# Shaping an antibody Fv against an Acetobacteraceae leucyl aminopeptidase

This site asks a binder to cover oily surface and accommodate opposite charges in the same small space. One strand of the target carries tryptophan, arginine, glutamate and aspartate in a row, with a helix and proline-containing loops nearby. The target is a leucyl aminopeptidase from Acetobacteraceae, possibly just one domain of it. All structures and binding effects here are computed, not measured.

Target sequence: MSVLLEFLPRPAPSPESLRQSGPIEAPLVALFDSPAAAGQALRAAGATLWREDSPGVVILAPGPGLREKLYAAGAMLVVG

Starting Fv: VH: EVKLVESGGGLVKPGGSLKLSCAASGFTYSLFEDSWIRQTPEKRLEWVATILIGDIVIYYPDSVKGRFTISKDNARNTLYLQMSSLRSGDTALYYCTRSSFFYPEFYVWGQGTTVTVSS VL: DVLMTQTPLSLPVSLGDQASISCRSSQSVTSILGDQRLEWYLQKPGQSPKLLIYKLSNLASGVPDRFSGSGSGTDFTLKISRVEAEDLGVYYCFQKLRSIYTFGSGTKLEIK

The two are predicted to dock like this:
């Protein structure tokens, strides 16, 4: 009984951050000298990786102060 | 109750064009990855297009690049796939899908719309 | 493109058997942050594919714990500890790391 209840499909609750009334921000695109530099910088900035476009080019979830953190961590260019 | 509903499939001759639509409803968040995925008659699944937020981040495989265009109309909450220069190899059941960046465990798939490219 | 090779193409089982499905990628699916962008889907007859596992080993919502995913490098495995009738269908592995997404060819799990 309890295991079957866990299997019932349910819509995910919407995350509270997505329900917030604040402005909707676009993803950031960031360029780094290398994939290794990108990985180090993303960890230092606490960035959330959406996908890797090409070597050294990453698409990131938006976040507070993230542009500045990425530049401080070695980003060559941040668009968004 | 989130839902995606595809439409616009049909029979088309090689070289022809067709525009598929995907109506989205019930979503309460805005940060999505939207894709078209097709299933061939041989039951292979093939990714054909992805659009992230806006029209800035769009990806296609080489097999459809230059022939297919993904787009969306935020006011109508509708995703589109414009297909041109259709070939017999494009015959498939076309699904639209939506995934959340923050809830990667939840993908929403439509029921699909069938495209048949035949002389 | 990242080629995804599944074996076997067909897997006949008896109910209650353990099942194991293999997927191999031609390139790493590990992100620059170290997570593996490898997913498993089940498509039952007449239905859309349903996500079972994301990021290599995480069960999607509502998926029973008799399913498990594992792997390293370019070799990945989906296991079902005790096959039930509701598990029958076609299983696909899927990678979504870079700009090109690719599916495996599918493995049909069916009754002997």
């Amino acid at each position: 009984m309890s295991v079957l209840l866990e299997f019932l499909p349910r819509p995910a609750p919407s995350p509270e951050s997505l329900r917030q009334s604040g402005p909707i921000e676009a993803p950031l695109v960031a360029l780094f000298d290398s994939p290794a530099a990108a990985g180090q910088a993303l960890r230092a900035a606490g960035a959330t990786l959406w996908r890797e476009d090409s070597p050294g080019v990453v698409i990131l979830a938006p976040g507070p102060g993230l542009r500045e953190k990425l530049y401080a961590a070695g980003a060559m260019l941040v668009v968004g | 109750e989130v839902k995606l509903v595809e439409s616009g499939g049909g029979l088309v001759k090689p070289g022809g064009s067709l525009k598929l639509s995907c109506a989205a409803s019930g979503f309460t968040y805005s940060l999505f990855e939207d894709s078209w995925i097709r299933q061939t008659p041989e039951k292979r699944l093939e990714w054909v297009a992805t659009i992230l937020i806006g029209d800035i981040v769009i990806y296609y495989p080489d097999s459809v690049k230059g022939r297919f265009t993904i787009s969306k109309d935020n006011a109508r909450n509708t995703l589109y796939l414009q297909m041109s220069s259709l070939r017999s190899g494009d015959t498939a059941l076309y699904y639209c899908t939506r995934s959340s960046f923050f809830y990667p465990e939840f993908y929403v798939w439509g029921q699909g719309t069938t495209v048949t490219v035949s002389s | 493109d990242v080629l995804m090779t599944q074996t076997p193409l067909s897997l006949p089982v008896s109910l209650g058997d353990q099942a194991s499905i293999s997927c191999r990628s031609s390139q790493s699916v590990t992100s620059i942050l170290g997570d593996q962008r490898l997913e498993w889907y089940l498509q039952k007859p007449g239905q859309s594919p349903k996500l079972l596992i994301y990021k290599l080993s995480n069960l999607a919502s509502g998926v029973p714990d008799r399913f498990s995913g594992s792997g390293s490098g370019t070799d990945f495995t989906l296991k079902i500890s005790r096959v039930e009738a509701e598990d029958l269908g076609v299983y696909y592995c899927f990678q979504k790391l870079r700009s090109i997404y690719t599916f495996g060819s599918g493995t049909k799990l069916e009754i002997k």

Numbering runs sequentially along each chain rather than following an antibody scheme. Each trial edits the incumbent, the best design so far, and is compared with it.

## Trial 1

The edits are heavy-chain L31Y + S100R. L31, in CDR-H1, rests on target W50 and P62, while S100 has no stable contact.

The variant is a better predicted binder and becomes the incumbent. The pose shifts, laying Y31 against the target's E25–P27 loop and heavy-chain E33 against target W50; R100 only grazes the target. The broad ring plausibly suits the loop's alanine and proline, though neither edit is tested alone.

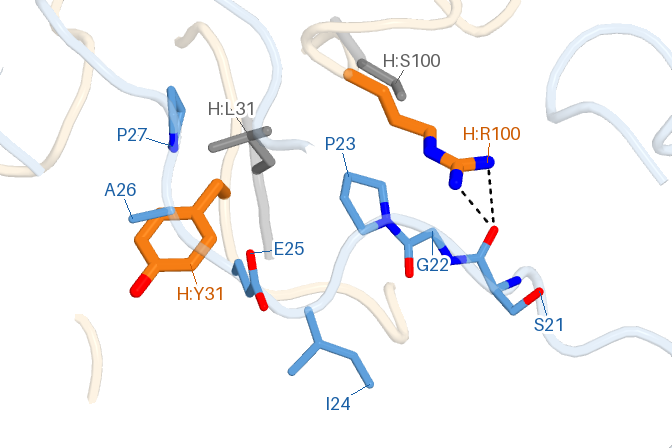
Heavy-chain L31Y + S100R near target S21–P27, with old side chains gray, new ones orange and target residues blue. Only one of the repeated predictions is pictured each time, with dashes for its possible hydrogen bonds; the description keeps to bonds found in a majority of the models.

## Trial 2

Heavy-chain V57I accompanies light-chain K96S + Y101E. V57 touches target I59. K96 lies against target R51 with a backbone hydrogen bond, and Y101 also hydrogen-bonds to that arginine.

The modelled interaction gets weaker. I57 keeps its partner and E101 forms a salt bridge with R51, but S96 hardly reaches it. Losing the lysine's packing and backbone bond may outweigh the improved charge pairing.

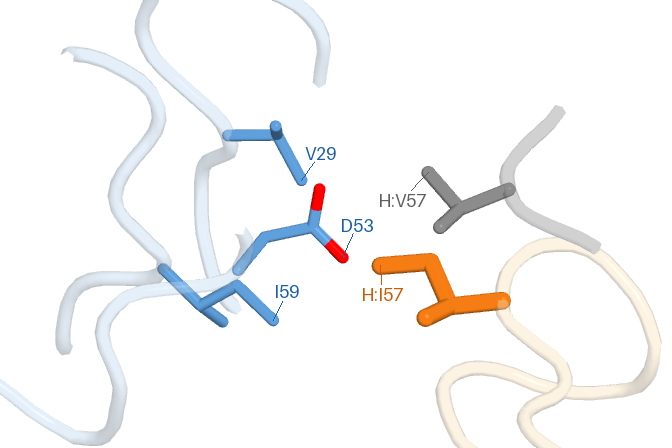
Heavy-chain V57I with target V29, D53 and I59.

## Trial 3

This trial combines heavy-chain R100L with light-chain L97Q. R100 brushes target S21 and W50, and L97 brushes target R51 and E52.

The pair underperforms in silico. L100 finds target L18, but light-chain I32 loses its hold on target E52, and light-chain K96 stops packing against R51. The cost may be indirect, through a looser light-chain fit along the strand.

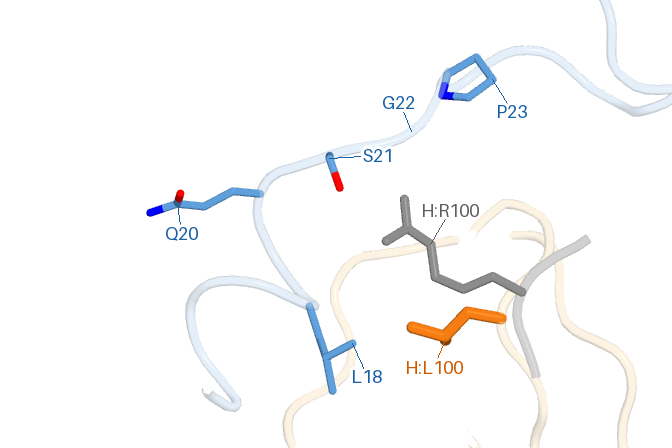
Heavy-chain R100L with target L18 and Q20–P23.

## Trial 4

Heavy-chain F32G + F102P join light-chain S31D + Y101E. F32 has no lasting contact, F102 covers target A61 and P62, S31 skims target L49 and E52, and Y101 hydrogen-bonds to target R51.

The set is predicted to stabilize the complex and is carried forward. G32 grazes target W50, P102 has no firm contact, D31 settles against L49, and E101 forms a salt bridge with R51. Light-chain R98 gains a backbone hydrogen bond there too. Charge pairing with K96 retained is a plausible benefit, but trial 2 shows that Y101E does not guarantee one.

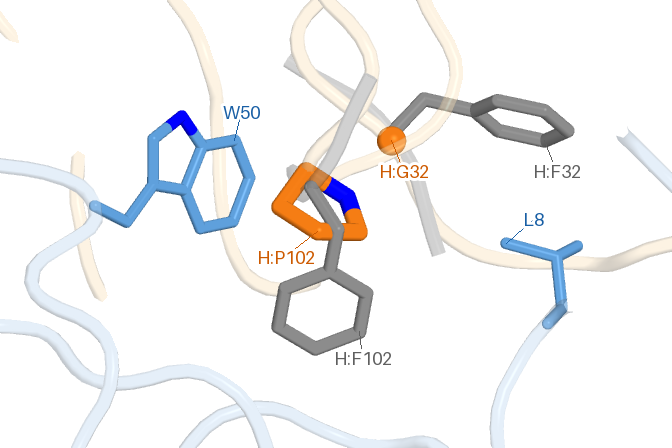
Heavy-chain F32G + F102P with target L8 and W50.

## Trial 5

The edits are heavy-chain L52M + F106S and light-chain L97N. L52, in CDR-H2, just reaches target I59; F106 has no stable partner; L97 skims target R51 and E52.

Predicted binding is essentially unchanged, and the incumbent stays. M52 spreads over target W50, R51 and I59, while S106 and N97 hold nothing. Light-chain I32 slips off target G39, so gains and losses may cancel.

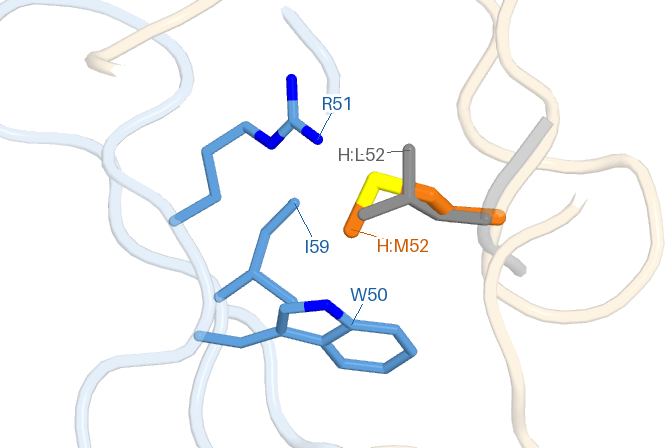
Heavy-chain L52M with target W50, R51 and I59.

## Trial 6

Heavy-chain Y31H + Y59M come with light-chain S61K + S99L. Y31 lies on target E25 and P27. Y59 lies on target R51 and D53, hydrogen-bonding to the latter. S61 has no regular contact, and S99 brushes target E52 and D53.

This is a poorer predicted binder. H31 moves to target P62 and M59 to W50; L99 touches V3, R51 and D53, and K61 stays unengaged. Methionine cannot replace the tyrosine's hydrogen bond, which, with the lost loop contact, may explain the decline.

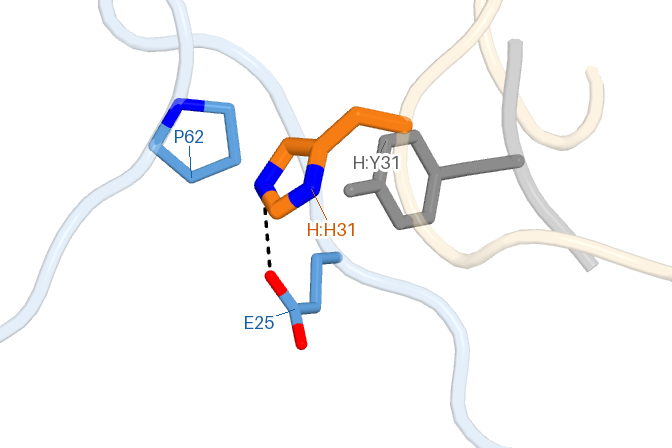
Heavy-chain Y31H with target E25 and P62.

## Trial 7

Here heavy-chain Y59W + P104L accompany light-chain A60F. Y59 packs against target R51 and D53 and hydrogen-bonds to D53. The other two have no consistent contact.

The variant outperforms the incumbent in silico and replaces it. W59 keeps the hydrogen bond and extends over target E52 and I59. Light-chain K96 and S99 gain hydrogen bonds involving backbone atoms, to R51 and D53 respectively. An indole offers a wider face while retaining a donor, making it the likeliest contributor. L104 and F60 remain unengaged but could act indirectly.

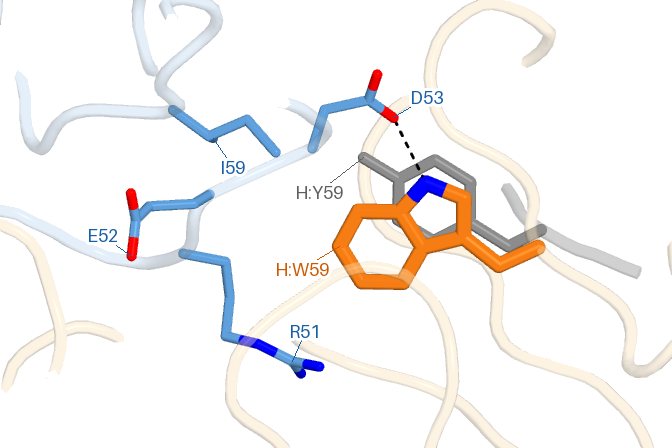
Heavy-chain Y59W with target R51, E52, D53 and I59.

## Trial 8

Heavy-chain S30N + L52F are paired with light-chain D31E. S30 makes no stable contact, L52 now sits on target W50 and R51, and D31 touches target L49.

The edits are predicted to destabilize the complex. F52 adds target I59, E31 stays on L49, and N30 holds nothing. Light-chain I32 loses target P35 but gains a backbone bond to E52. These contacts do not clearly explain the decline.

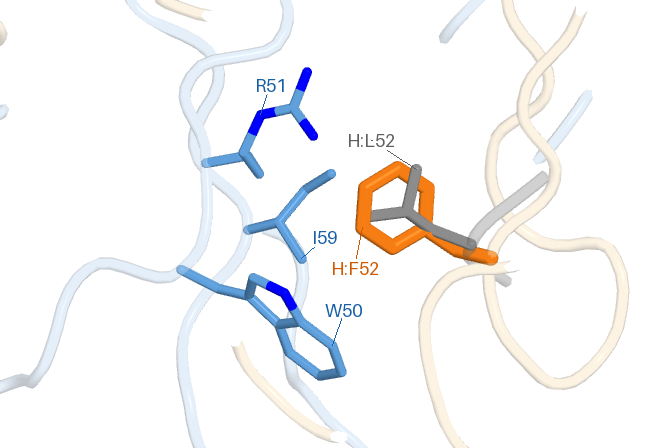
Heavy-chain L52F with target W50, R51 and I59.

## Trial 9

Heavy-chain Y29F + Y31S + E33R rework CDR-H1. Y29 has no regular partner, Y31 covers target A26 and P27, and E33 forms a salt bridge with target R51 in the incumbent.

The result is a far poorer predicted binder. No reliable pose emerges, so new contacts cannot be read. Putting arginine opposite R51 would turn attraction into repulsion, and the loss of the Y31 ring may compound this.

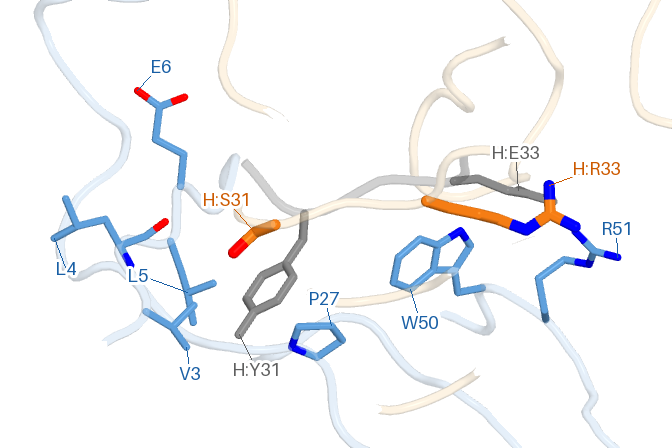
Heavy-chain Y31S + E33R, overlaid on the incumbent's pose, with target P27, W50 and R51.

## Trial 10

The same positions receive heavy-chain Y29R + Y31W + E33K. Again, Y29 is unengaged, Y31 rests on target A26 and P27, and E33 pairs with target R51.

The variant underperforms badly in silico, and its placement is uncertain. An aromatic ring remains at 31 this time, so suspicion falls on the charge reversal at 33 shared with trial 9.

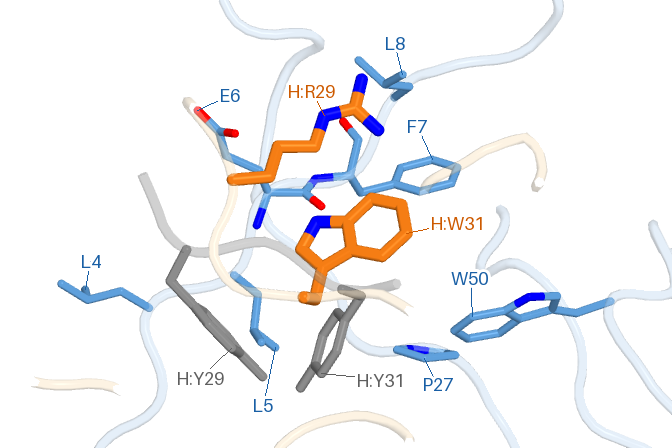
Heavy-chain Y29R + Y31W, overlaid on the incumbent's pose, with target L4–L8, P27 and W50.

## Trial 11

Heavy-chain Y31W is combined with light-chain D31S. The tyrosine touches target A26 and P27, and the aspartate touches target L49.

The modelled interaction is about as strong as before, so the incumbent stays. W31 covers the same loop residues, while S31 only skims target L49 and E52. Either large ring seems to suit the loop, which makes Y31W an unlikely cause of trial 10's outcome.

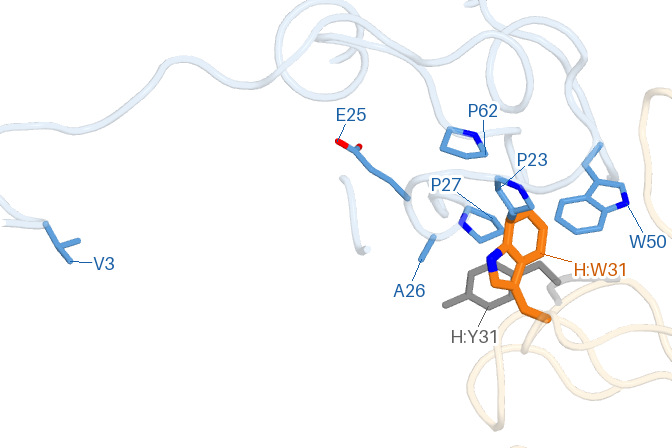
Heavy-chain Y31W with target E25–P27, W50 and P62.

## Trial 12

The edits are heavy-chain L52N + Y103W. L52 rests on target W50 and R51; Y103, in CDR-H3, has no stable contact.

The modelled interaction gets much weaker. N52 keeps only W50, W103 stays unengaged, and heavy-chain Y31 loses target P27. A polar amide probably fits poorly where leucine met an indole and arginine's hydrocarbon stem, although W103 could also disturb its own loop.

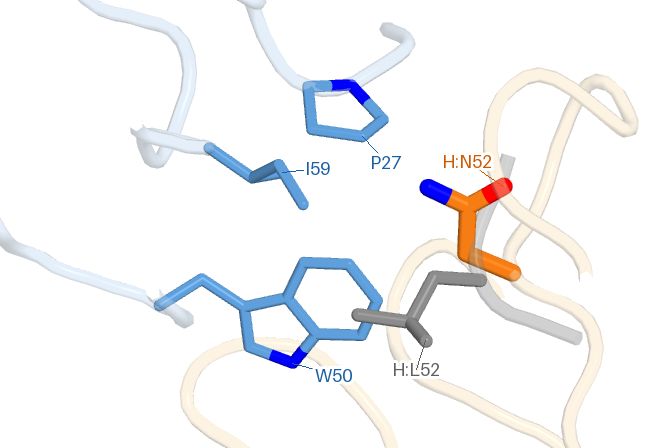
Heavy-chain L52N with target P27, W50 and I59.

## Trial 13

Heavy-chain Y31T + W59R + P102T join light-chain R98N. Y31 covers target A26 and P27, W59 spans target R51–D53 and I59, and P102 now touches target A61. R98 has a backbone bond to target R51, packing on E52 and P55, and a salt bridge with E52.

The set is predicted to destabilize the complex severely. T31 hydrogen-bonds to the target's E25 backbone and R59 pairs with D53, but T102 detaches and N98 scarcely reaches the strand. The new polar links apparently cannot repay the lost packing and E52 salt bridge.

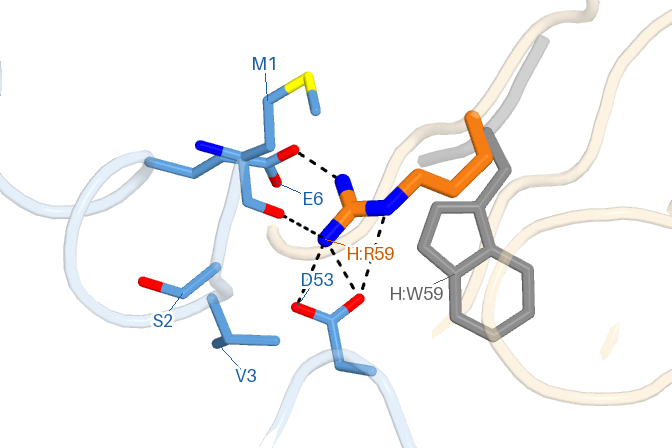
Heavy-chain W59R with target M1–V3, E6 and D53.

## Trial 14

Heavy-chain T28Q + Y31D + R100Y accompany light-chain R98V. T28 and R100 have no steady partners. Y31 lies on target A26 and P27, while R98 engages target R51, E52 and P55.

This variant is a much poorer predicted binder. Q28 and D31 hold nothing, Y100 grazes target P13, and V98 retains only packing on E52. As in trial 13, the loop contact and E52 salt bridge disappear together, so their costs cannot be separated.

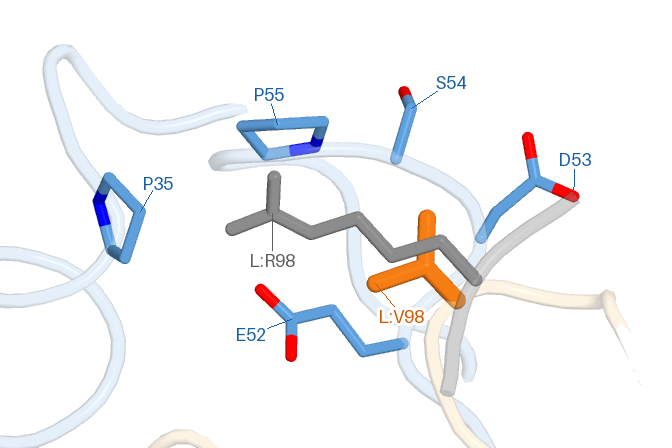
Light-chain R98V with target P35 and E52–P55.

## Trial 15

Heavy-chain G32S + L52A + Y103R come with light-chain I32N. G32 brushes target W50, L52 sits on target W50 and R51, and Y103 is unengaged. I32, in CDR-L1, meets target E52 and helix residues P35, A38 and G39.

The variant underperforms in silico. S32, A52 and R103 make no lasting contact. N32 hydrogen-bonds to E52 but loses G39, and neighboring light-chain L33 leaves target R43. Reduced nonpolar coverage of both strand and helix is a likely cause.

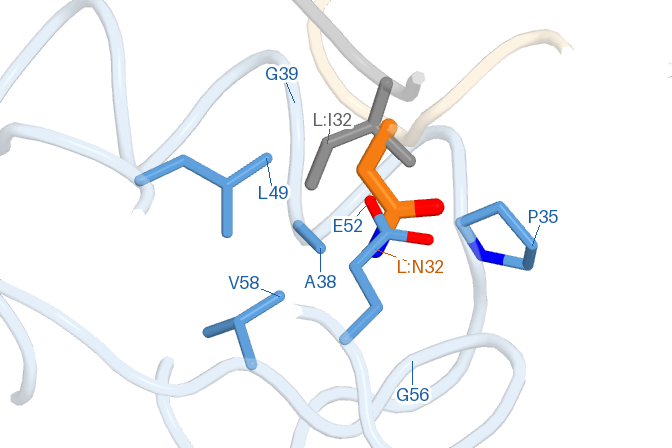
Light-chain I32N with target P35, A38, G39 and E52.

## Trial 16

Heavy-chain E33L is paired with light-chain D31S. E33 forms its salt bridge with target R51, and D31 touches target L49.

The modelled interaction weakens drastically, leaving no dependable pose. Since D31S was tolerated in trial 11, E33L is the probable cause. Leucine adds no positive charge, so simply removing the acid appears costly.

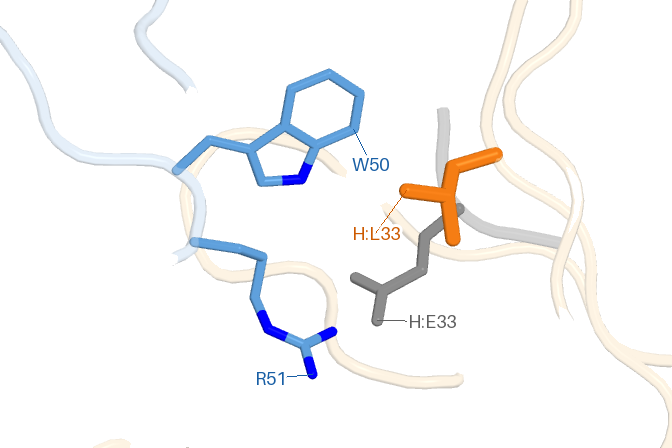
Heavy-chain E33L, overlaid on the incumbent's pose, with target W50 and R51.

## Trial 17

The edits are heavy-chain T28G + Y31T + V57Y + Y103E. T28 and Y103 lack stable contacts, Y31 covers target A26 and P27, and V57 touches target I59.

In silico, the variant underperforms by a wide margin. Y57 adds target V29 and D53, but T31 merely grazes I24 and W50, and G28 and E103 hold nothing. Light-chain K96 loses its backbone bond to target R51. Giving up the ring at 31 may again contribute.

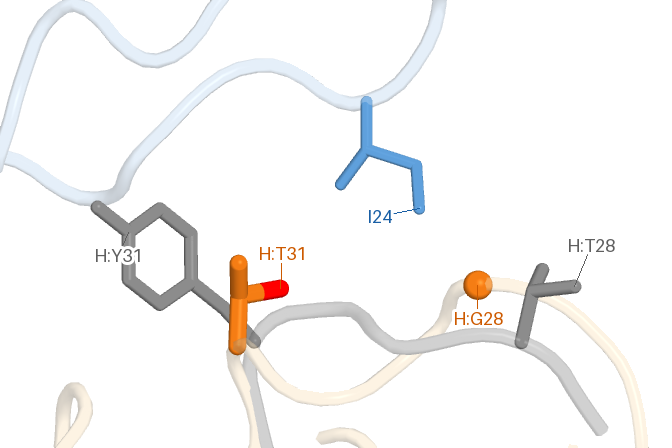
Heavy-chain T28G + Y31T with target I24.

## Trial 18

Heavy-chain Y31L + W59Y + F101L join light-chain K96S. Y31 lies on target A26 and P27, W59 on R51–D53 and I59, and F101 on L49, W50 and A61. K96 packs against target R51 with a backbone bond.

The combination is predicted to destabilize the complex greatly. L31 touches only target E25, Y59 loses E52 while keeping its D53 hydrogen bond, L101 keeps only W50, and S96 disengages. Every side chain shrinks, and the lost coverage probably adds up.

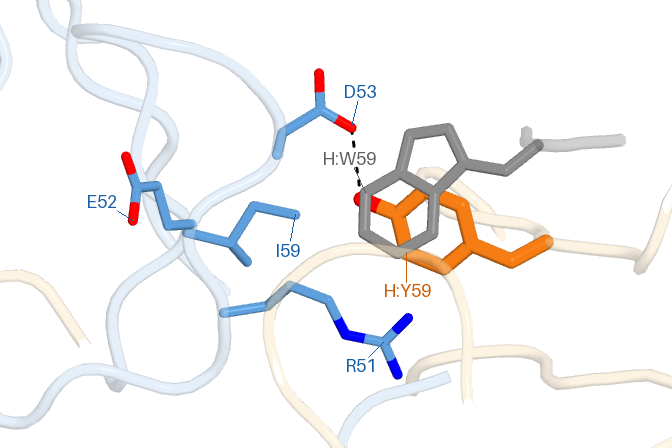
Heavy-chain W59Y with target R51, E52, D53 and I59.

## The best design

The design from trial 7 is the best overall, a far better predicted binder than the start, with a confidently modelled interface. It carries heavy-chain L31Y + F32G + Y59W + S100R + F102P + P104L and light-chain S31D + A60F + Y101E.

Final Fv: VH: EVKLVESGGGLVKPGGSLKLSCAASGFTYSYGEDSWIRQTPEKRLEWVATILIGDIVIWYPDSVKGRFTISKDNARNTLYLQMSSLRSGDTALYYCTRSRFPYLEFYVWGQGTTVTVSS VL: DVLMTQTPLSLPVSLGDQASISCRSSQSVTDILGDQRLEWYLQKPGQSPKLLIYKLSNLFSGVPDRFSGSGSGTDFTLKISRVEAEDLGVYYCFQKLRSIETFGSGTKLEIK

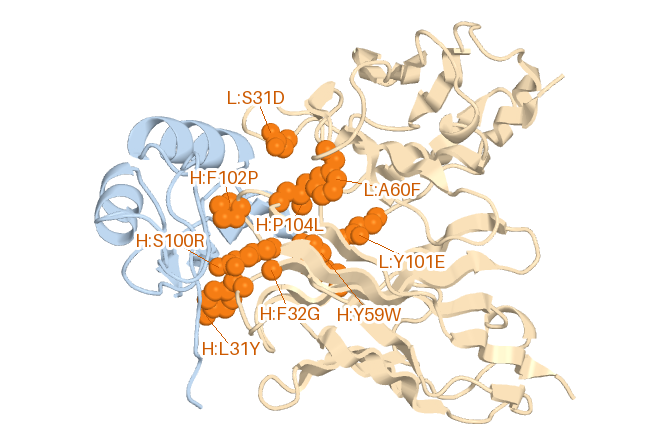
The final complex, with the target pale blue, the binder pale orange and side chains that differ from the start as orange spheres.

## What the target wants

The predictions favor a binder centered on the target's W50–D53 strand. Target R51 pairs with heavy-chain E33 and light-chain E101, and every tested replacement of E33 comes with loss of a reliable pose. Light-chain R98 supplies the opposite charge for target E52. Light-chain K96 and R37 contribute hydrogen bonds along this stretch despite lying near the like-charged R51.

Around these charges, the predictions favor broad nonpolar contact. The heavy chain offers tyrosine or tryptophan at 31 for target A26 and P27, leucine or perhaps methionine at 52 for W50 and R51, tryptophan at 59 to cover the strand and bond to D53, and phenylalanine at 101 for L49, W50 and A61. Light-chain I32 and L33 cover the helix.

The predictions disfavor removing the acid at heavy-chain 33, shrinking the aromatic contacts, or trading nonpolar coverage for an isolated polar bond. Because every trial combines edits, these preferences for individual positions remain inferences.